# Editing a minibinder against a single-stranded DNA-binding protein

A binder to this Streptomycetaceae single-stranded DNA-binding protein must fit helices against strands and loops that mix small, hydrophobic and charged side chains, covering nonpolar surface without stranding polar groups. All structures and binding effects here are model predictions, and experiments might disagree.

Target sequence: MGETLVTIVGNVATQPELKQTSTGVPVTRFRLATTERRYDRSEERWSDGHTSFYTVWAWRTLGENVAGSVGIGEPLVVQGRLRVHEREDKGQSFVSASIDAVAVGHDMSRGTSAFRRVLKARADLVDPLPDPSPPAKAQAKSTKADAQEPQPPAKERELVPS

Starting binder: SEEYYEELFKKNKPGSEEALRALKEALKKAMRNGDYEGIRMILQFMAKNYTEEQQEKFFALFQ

Modelled complex:
């Protein structure tokens, strides 16, 4: 309990790559660069405030869709659960922020996007992969070390029974 | 322009703090201006040429 739901707007700062946890759960991780704009009363204009980087975790189907849809530099709106933790680098402590994403979309104030619906296989008639890659056996390590394998959040509630 | 970014990147290969600061200022400027292509080019350059550790050092400059 005590979730902090936030909406963060920024640019993709590292390549989103689909990986799997040690237990086979799909996940896409990337950094998101944000800049707070502040109104500068002395200049009577908006100016740069502070640029921050968030680590975004997109789990399961969301992660698959993000990895296939967005690339470095693209402007995004990310809504999710904020987690703040200490990070150490070279003996110094830093406060790091992570977001377990609930929704990810392109920021249309910065451009356009081509939406494609994820269709059921029969409705799309897409040729199946010749041999389905077992995601559980894929190399899940995307980066070394600090890619702590967080537990995936509780499976997103299926609000509508299928 | 793309030529501006290509010159910027040639001067700012990894290995120095000056390179990181130059890239930081360029990224801040591109973000302030909504220059999506500039943002993409800077970040792609870093992804290709900087190690993960060096990229984390770059991100830390914004703290």
């Amino acid at each position: 309990m005590g979730e902090t739901l936030v909406t963060i707007v920024g640019n993709v700062a590292t390549q989103p790559e689909l990986k799997q946890t040690s237990t086979g759960v799909p996940v896409t991780r990337f950094r998101l660069a944000t800049t707070e704009r502040r109104y500068d009363r002395s200049e009577e204009r908006w100016s740069d405030g502070h640029t921050s980087f968030y680590t975004v975790w997109a789990w399961r189907t969301l992660g698959e869709n993000v990895a296939g849809s967005v690339g470095i530099g693209e402007p995004l709106v990310v809504q999710g659960r904020l987690r703040v933790h200490e990070r150490e680098d070279k003996g110094q402590s830093f406060v790091s922020a992570s977001i377990d994403a609930v929704a990810v979309g392109h920021d249309m104030s910065r451009g356009t996007s081509a939406f494609r619906r994820v269709l059921k296989a029969r409705a799309d008639l897409v040729d199946p992969l010749p041999d389905p890659s077992p995601p559980a056996k894929a190399q899940a390590k995307s980066t070394k070390a600090d890619a702590q394998e967080p537990q995936p959040p509780a499976k997103e509630r299926e609000l509508v029974p299928s | 322009s793309e030529e501006y970014y290509e010159e910027l990147f040639k001067k700012n290969k990894p290995g120095s703090e000056e390179a990181l600061r130059a890239l930081k200022e360029a990224l801040k400027k591109a973000m302030r201006n909504g220059d999506y292509e500039g943002i993409r080019m800077i970040l792609q350059f870093m992804a290709k040429n900087y190690t993960e550790e060096q990229q984390e050092k770059f991100f830390a400059l914004f703290q």

Edits always refer to the 63-residue binder, and each round was compared with the running best.

## 1. Y36R + A60T

Y36R + A60T was predicted to be strongly deleterious. On helix 3, Y36 had rested against target G73, E74 and P75; on helix 4, A60 had met target F94. The variant could not be placed reliably. Arginine may have been repelled by nearby target R110, but neither edit was tested alone.

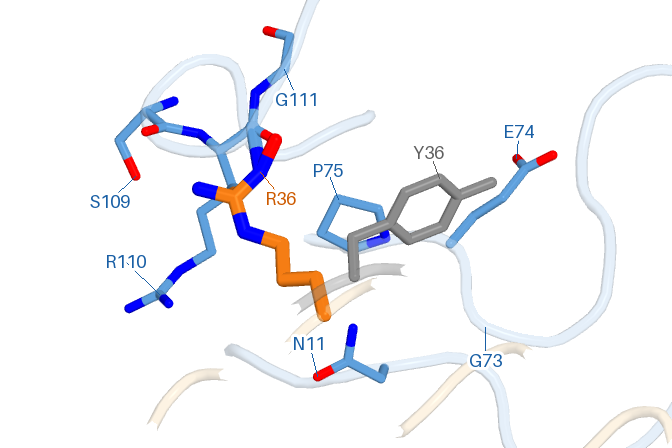
Y36R near target G73, E74, P75 and R110, with the old side chain gray, the new one orange and target residues blue. Only one of the repeated predictions is pictured each time, with dashes for its possible hydrogen bonds; the text goes by what most predictions agree on, which may be fewer bonds.

## 2. K28E

K28E was predicted to be beneficial and became the running best. Both side chains at this helix 2 position only grazed target T51. Elsewhere, binder M31 gained target N11 and binder F59 lost target A13. These shifts did not clearly explain why reversing the charge helped.

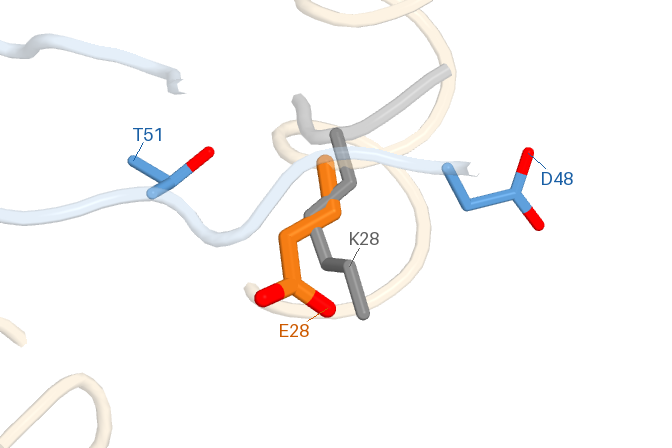
K28E near target D48 and T51.

## 3. L27F + Y36D + Q44E

The combination L27F + Y36D + Q44E was predicted to be beneficial and was carried forward. On helix 2, L27 had only brushed target F53, whereas F27 lay against A33, T51 and F53. D36 traded contact with target G73 for a hydrogen bond to N11 and a salt bridge with R110, a natural partner for a carboxylate. Position 44 stayed against target I72. This round alone could not divide the credit.

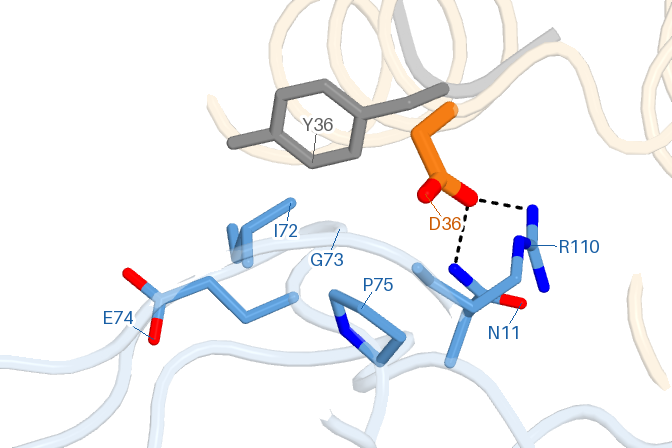
Y36D near target N11, G73 and R110.

## 4. F27L

Reverting with F27L was predicted to be neutral, so F27 stayed. Leucine gave up the ring's contacts with target A33 and T51 and scarcely reached F53. The previous gain therefore probably came from Y36D, Q44E or both.

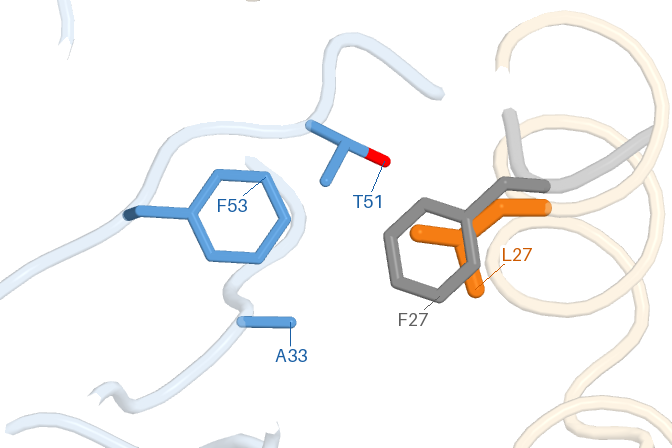
F27L near target A33, T51 and F53.

## 5. D36G + L43R + F59A

A strongly deleterious effect was predicted for D36G + L43R + F59A, and no dependable binding arrangement emerged. Glycine removed the carboxylate serving target N11 and R110. Arginine put a charge where helix 3 had met nonpolar target A13 and I72. Alanine removed the helix 4 ring covering target T14, R31 and F53. Any of these could have contributed.

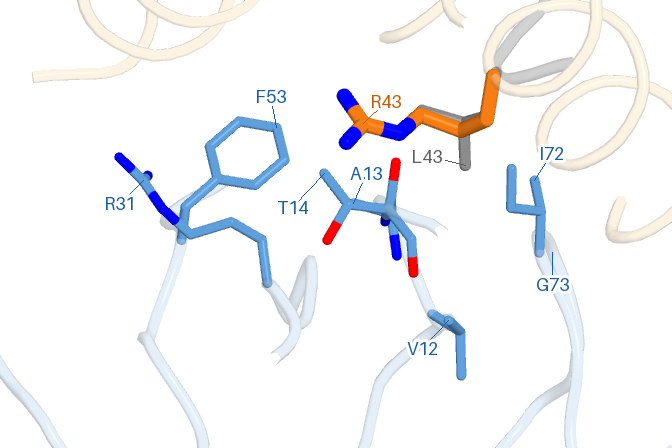
L43R, overlaid on the earlier design's position, near target A13, F53 and I72.

## 6. R32F + L43I + F59L

R32F + L43I + F59L was predicted to be deleterious. Position 32 moved from the fringe of target D48 and G49 onto R37, while I43 retained target A13 and I72. L59 kept target F53 but lost T14 and R31, so reduced coverage was a plausible, unisolated cause.

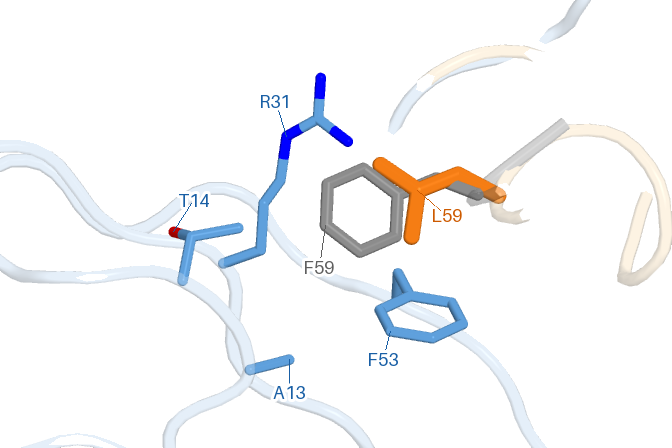
F59L near target T14, R31 and F53.

## 7. M31F + F59Y

For M31F + F59Y, the prediction was strongly deleterious. On helix 2, F31 kept methionine's contacts with target A33 and T34 and added T35. Y59 held target R31 and F53 but lost T14. A rigid ring may have fitted position 31 poorly despite its wider reach, though the edits were not separated.

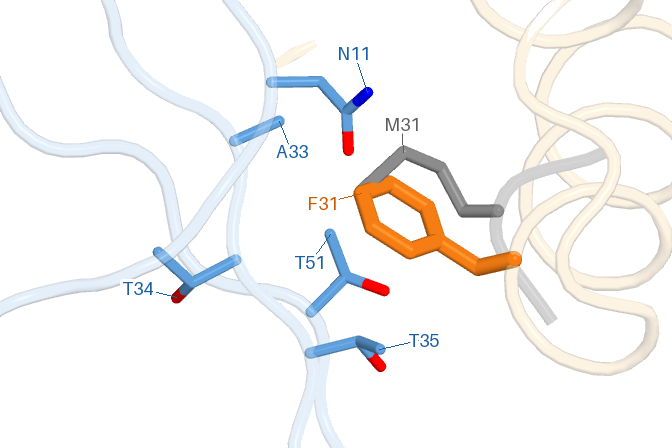
M31F near target A33, T34 and T35.

## 8. E56L

E56L was predicted to be neutral and was not kept. Leucine abolished the helix 4 salt bridge with target R31, leaving only marginal contact. The ion pair apparently added little, perhaps because water competed for both charges.

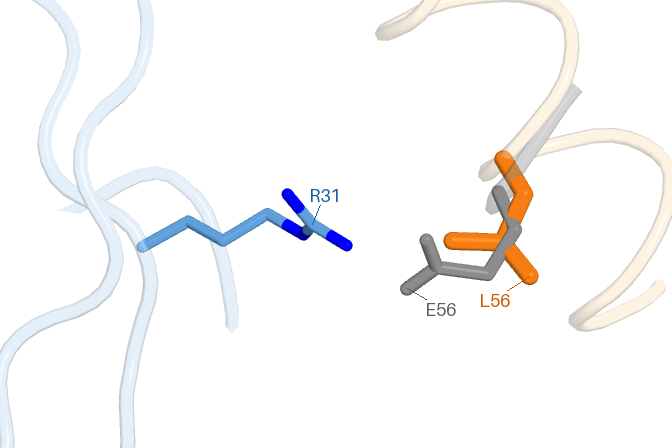
E56L near target R31.

## 9. M31H + G34Q

The pair M31H + G34Q was predicted to be deleterious. Histidine exchanged methionine's packing against target A33 and T34 for contact and a hydrogen bond with T35. Binder loop position 34 shifted from grazing target R110 to grazing R37. The hydrogen bond may not have repaid the lost nonpolar contact.

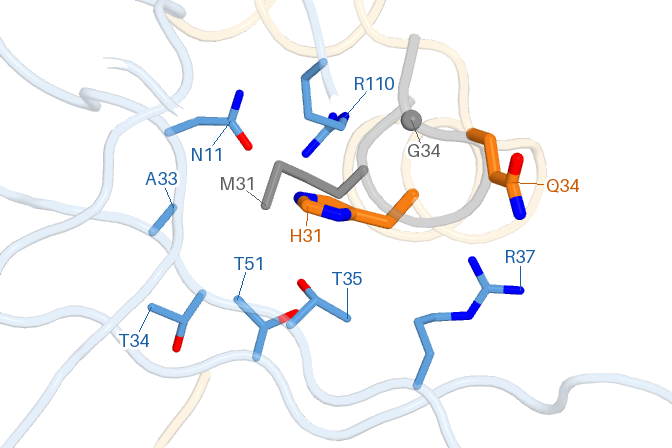
M31H + G34Q near target A33, T34, T35, R37 and R110.

## 10. M31Q + D35E

M31Q + D35E was also predicted to be deleterious. Q31 left target A33 and T34 and hydrogen-bonded to T51, while binder loop position 35 made no lasting contact in either form. A new salt bridge from binder E52 to target R29 did not rescue the design. Methionine's flexible, nonpolar chain seemed the better fit, although its replacements always came with another edit.

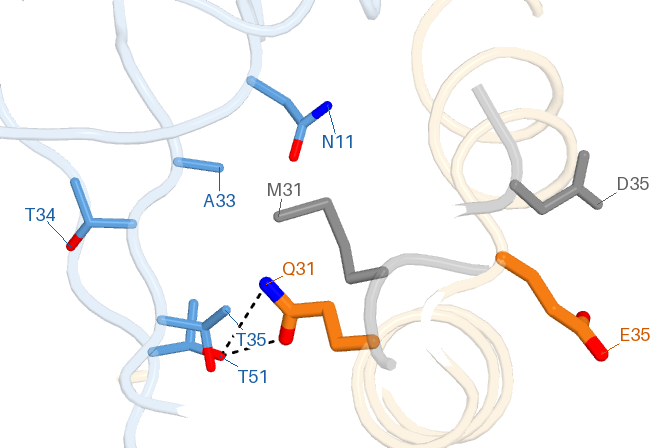
M31Q + D35E near target A33, T34 and T51.

## 11. L43F + Q55L

A neutral effect was predicted for L43F + Q55L, leaving the running best unchanged. F43 kept target A13 and swapped I72 for F53, trading one hydrophobic partner for another. On helix 4, L55 lost glutamine's faint contact with target T14.

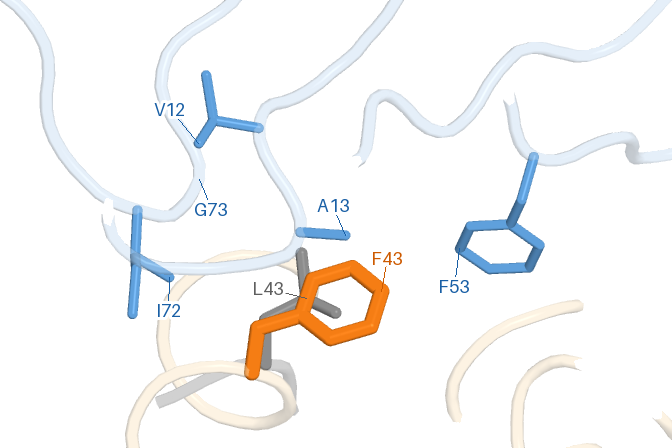
L43F near target A13, F53 and I72.

## 12. F27L + L43F

Together, F27L + L43F were predicted to be beneficial and became the running best. F43 left target I72 and spanned A13, A33 and F53. L27 released target A33 and T51 but stayed against F53, and binder F59 regained target A13.

F27L alone had been neutral, as had L43F with Q55L. The smaller residue at 27 may have made room for the ring at 43, although Q55L could have masked an earlier benefit.

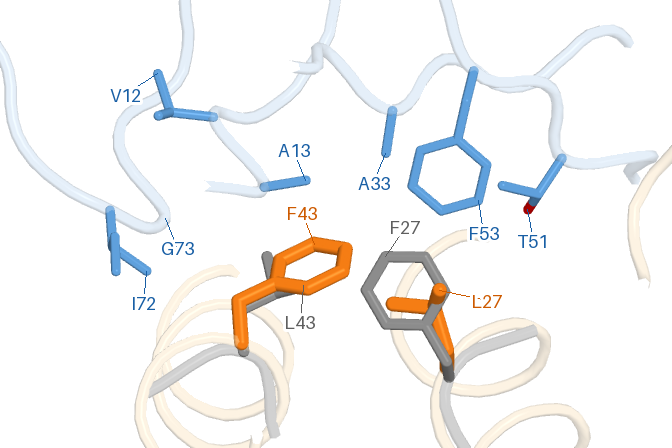
F27L + L43F near target A13, A33, T51 and F53.

## 13. G34A + R40K

G34A + R40K was predicted to be neutral and was set aside. A34 remained at the edge of target R110, and K40 on helix 3 lay against target G73 as arginine had. These conservative edits preserved both size, roughly, and charge.

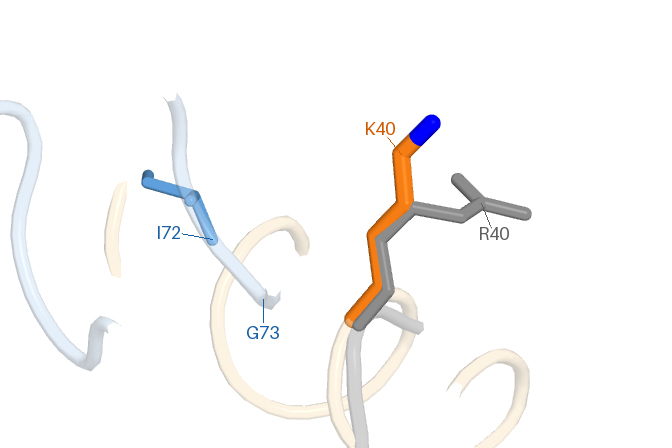
R40K near target I72 and G73.

## 14. D35N + A47V

The prediction for D35N + A47V was neutral, and neither edit was kept. N35 came within light contact of target R110, and the larger V47 on helix 3 reached target I72 more fully. Binder L27 lost target F53, possibly offsetting that gain.

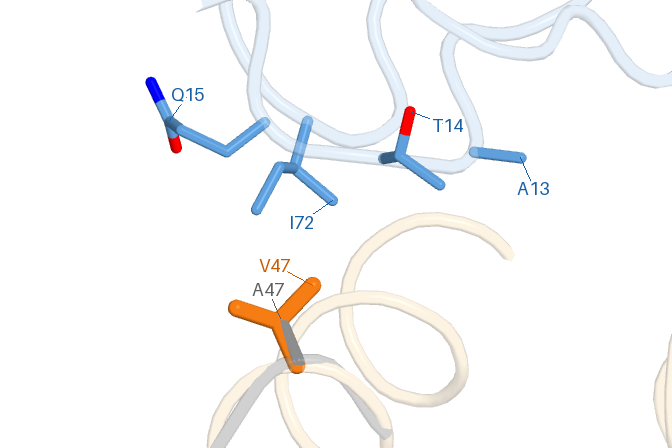
A47V near target A13 and I72.

## 15. E28L + E44F + F62N

E28L + E44F + F62N was predicted to be strongly deleterious. L28 only skimmed target G49, H50 and T51, and F44 made less contact with target I72 than glutamate had. On helix 4, N62 lost target F53 and nearly lost T51, although binder F58 gained contact with F53. Losing the ring at 62 was a plausible cause, but two acidic groups disappeared with it.

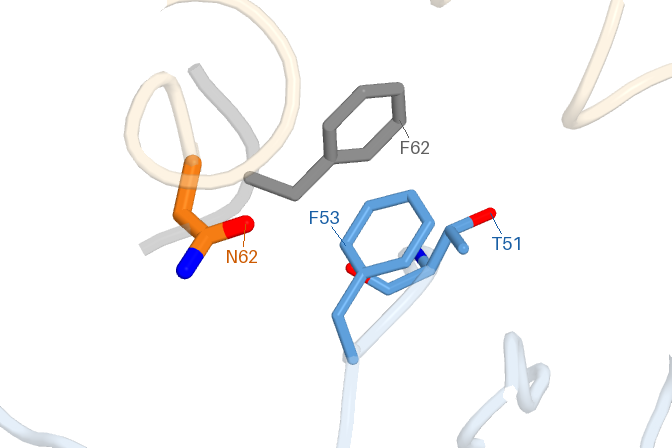
F62N near target T51 and F53.

## 16. D36E + F59Y

D36E + F59Y was predicted to be neutral and was not adopted. The longer E36 preserved both interactions with target N11 and R110. Y59 kept target R31 and F53 but lost A13 and T14, while binder Q63 gained contact with target F94 and a hydrogen bond to the V95 backbone. Tolerance of tyrosine here pointed toward M31F in round 7, though the backgrounds differed.

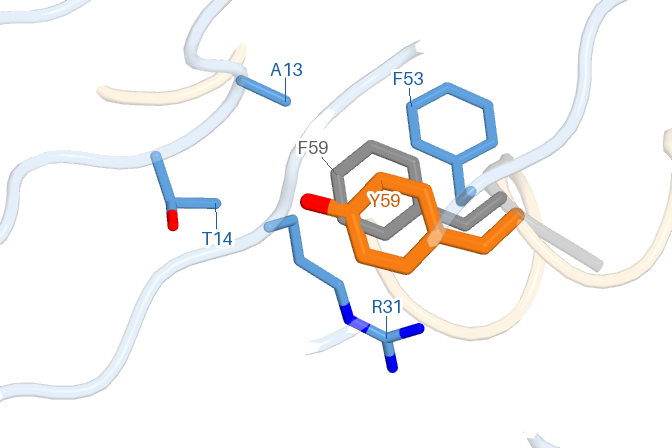
F59Y near target A13, T14, R31 and F53.

## The best design

The round 12 design was best overall, carrying K28E + Y36D + L43F + Q44E. It was predicted to bind far better than the start, with a confidently modelled interface.

Final binder: SEEYYEELFKKNKPGSEEALRALKEALEKAMRNGDDEGIRMIFEFMAKNYTEEQQEKFFALFQ

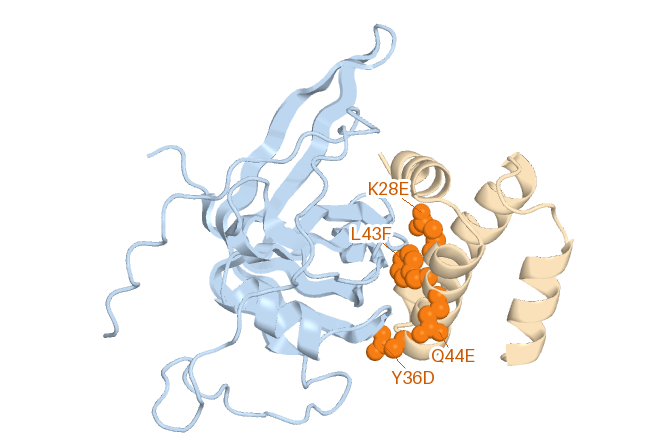
The final complex, with the target pale blue, the binder pale orange and side chains differing from the start as orange spheres.

## What the target wants

The predictions favored a hydrophobic cluster around target F53, A13 and A33: phenylalanine at binder 43 paired with leucine at 27, and aromatic rings at 59 and 62. They also favored methionine at binder 31, against target A33, T34 and T51. Beside this cluster, aspartate or glutamate at binder 36 suited target N11 and R110. Glutamate was preferred to lysine at 28 for unclear reasons, and the best design also had glutamate at 44, against target I72. The salt bridge from binder 56 appeared dispensable.

The predictions disfavored designs with polar or aromatic replacements at 31, arginine or glycine at 36, arginine at 43, or smaller side chains at 59 or 62. Each warning rests on combined edits, so individual blame remains uncertain.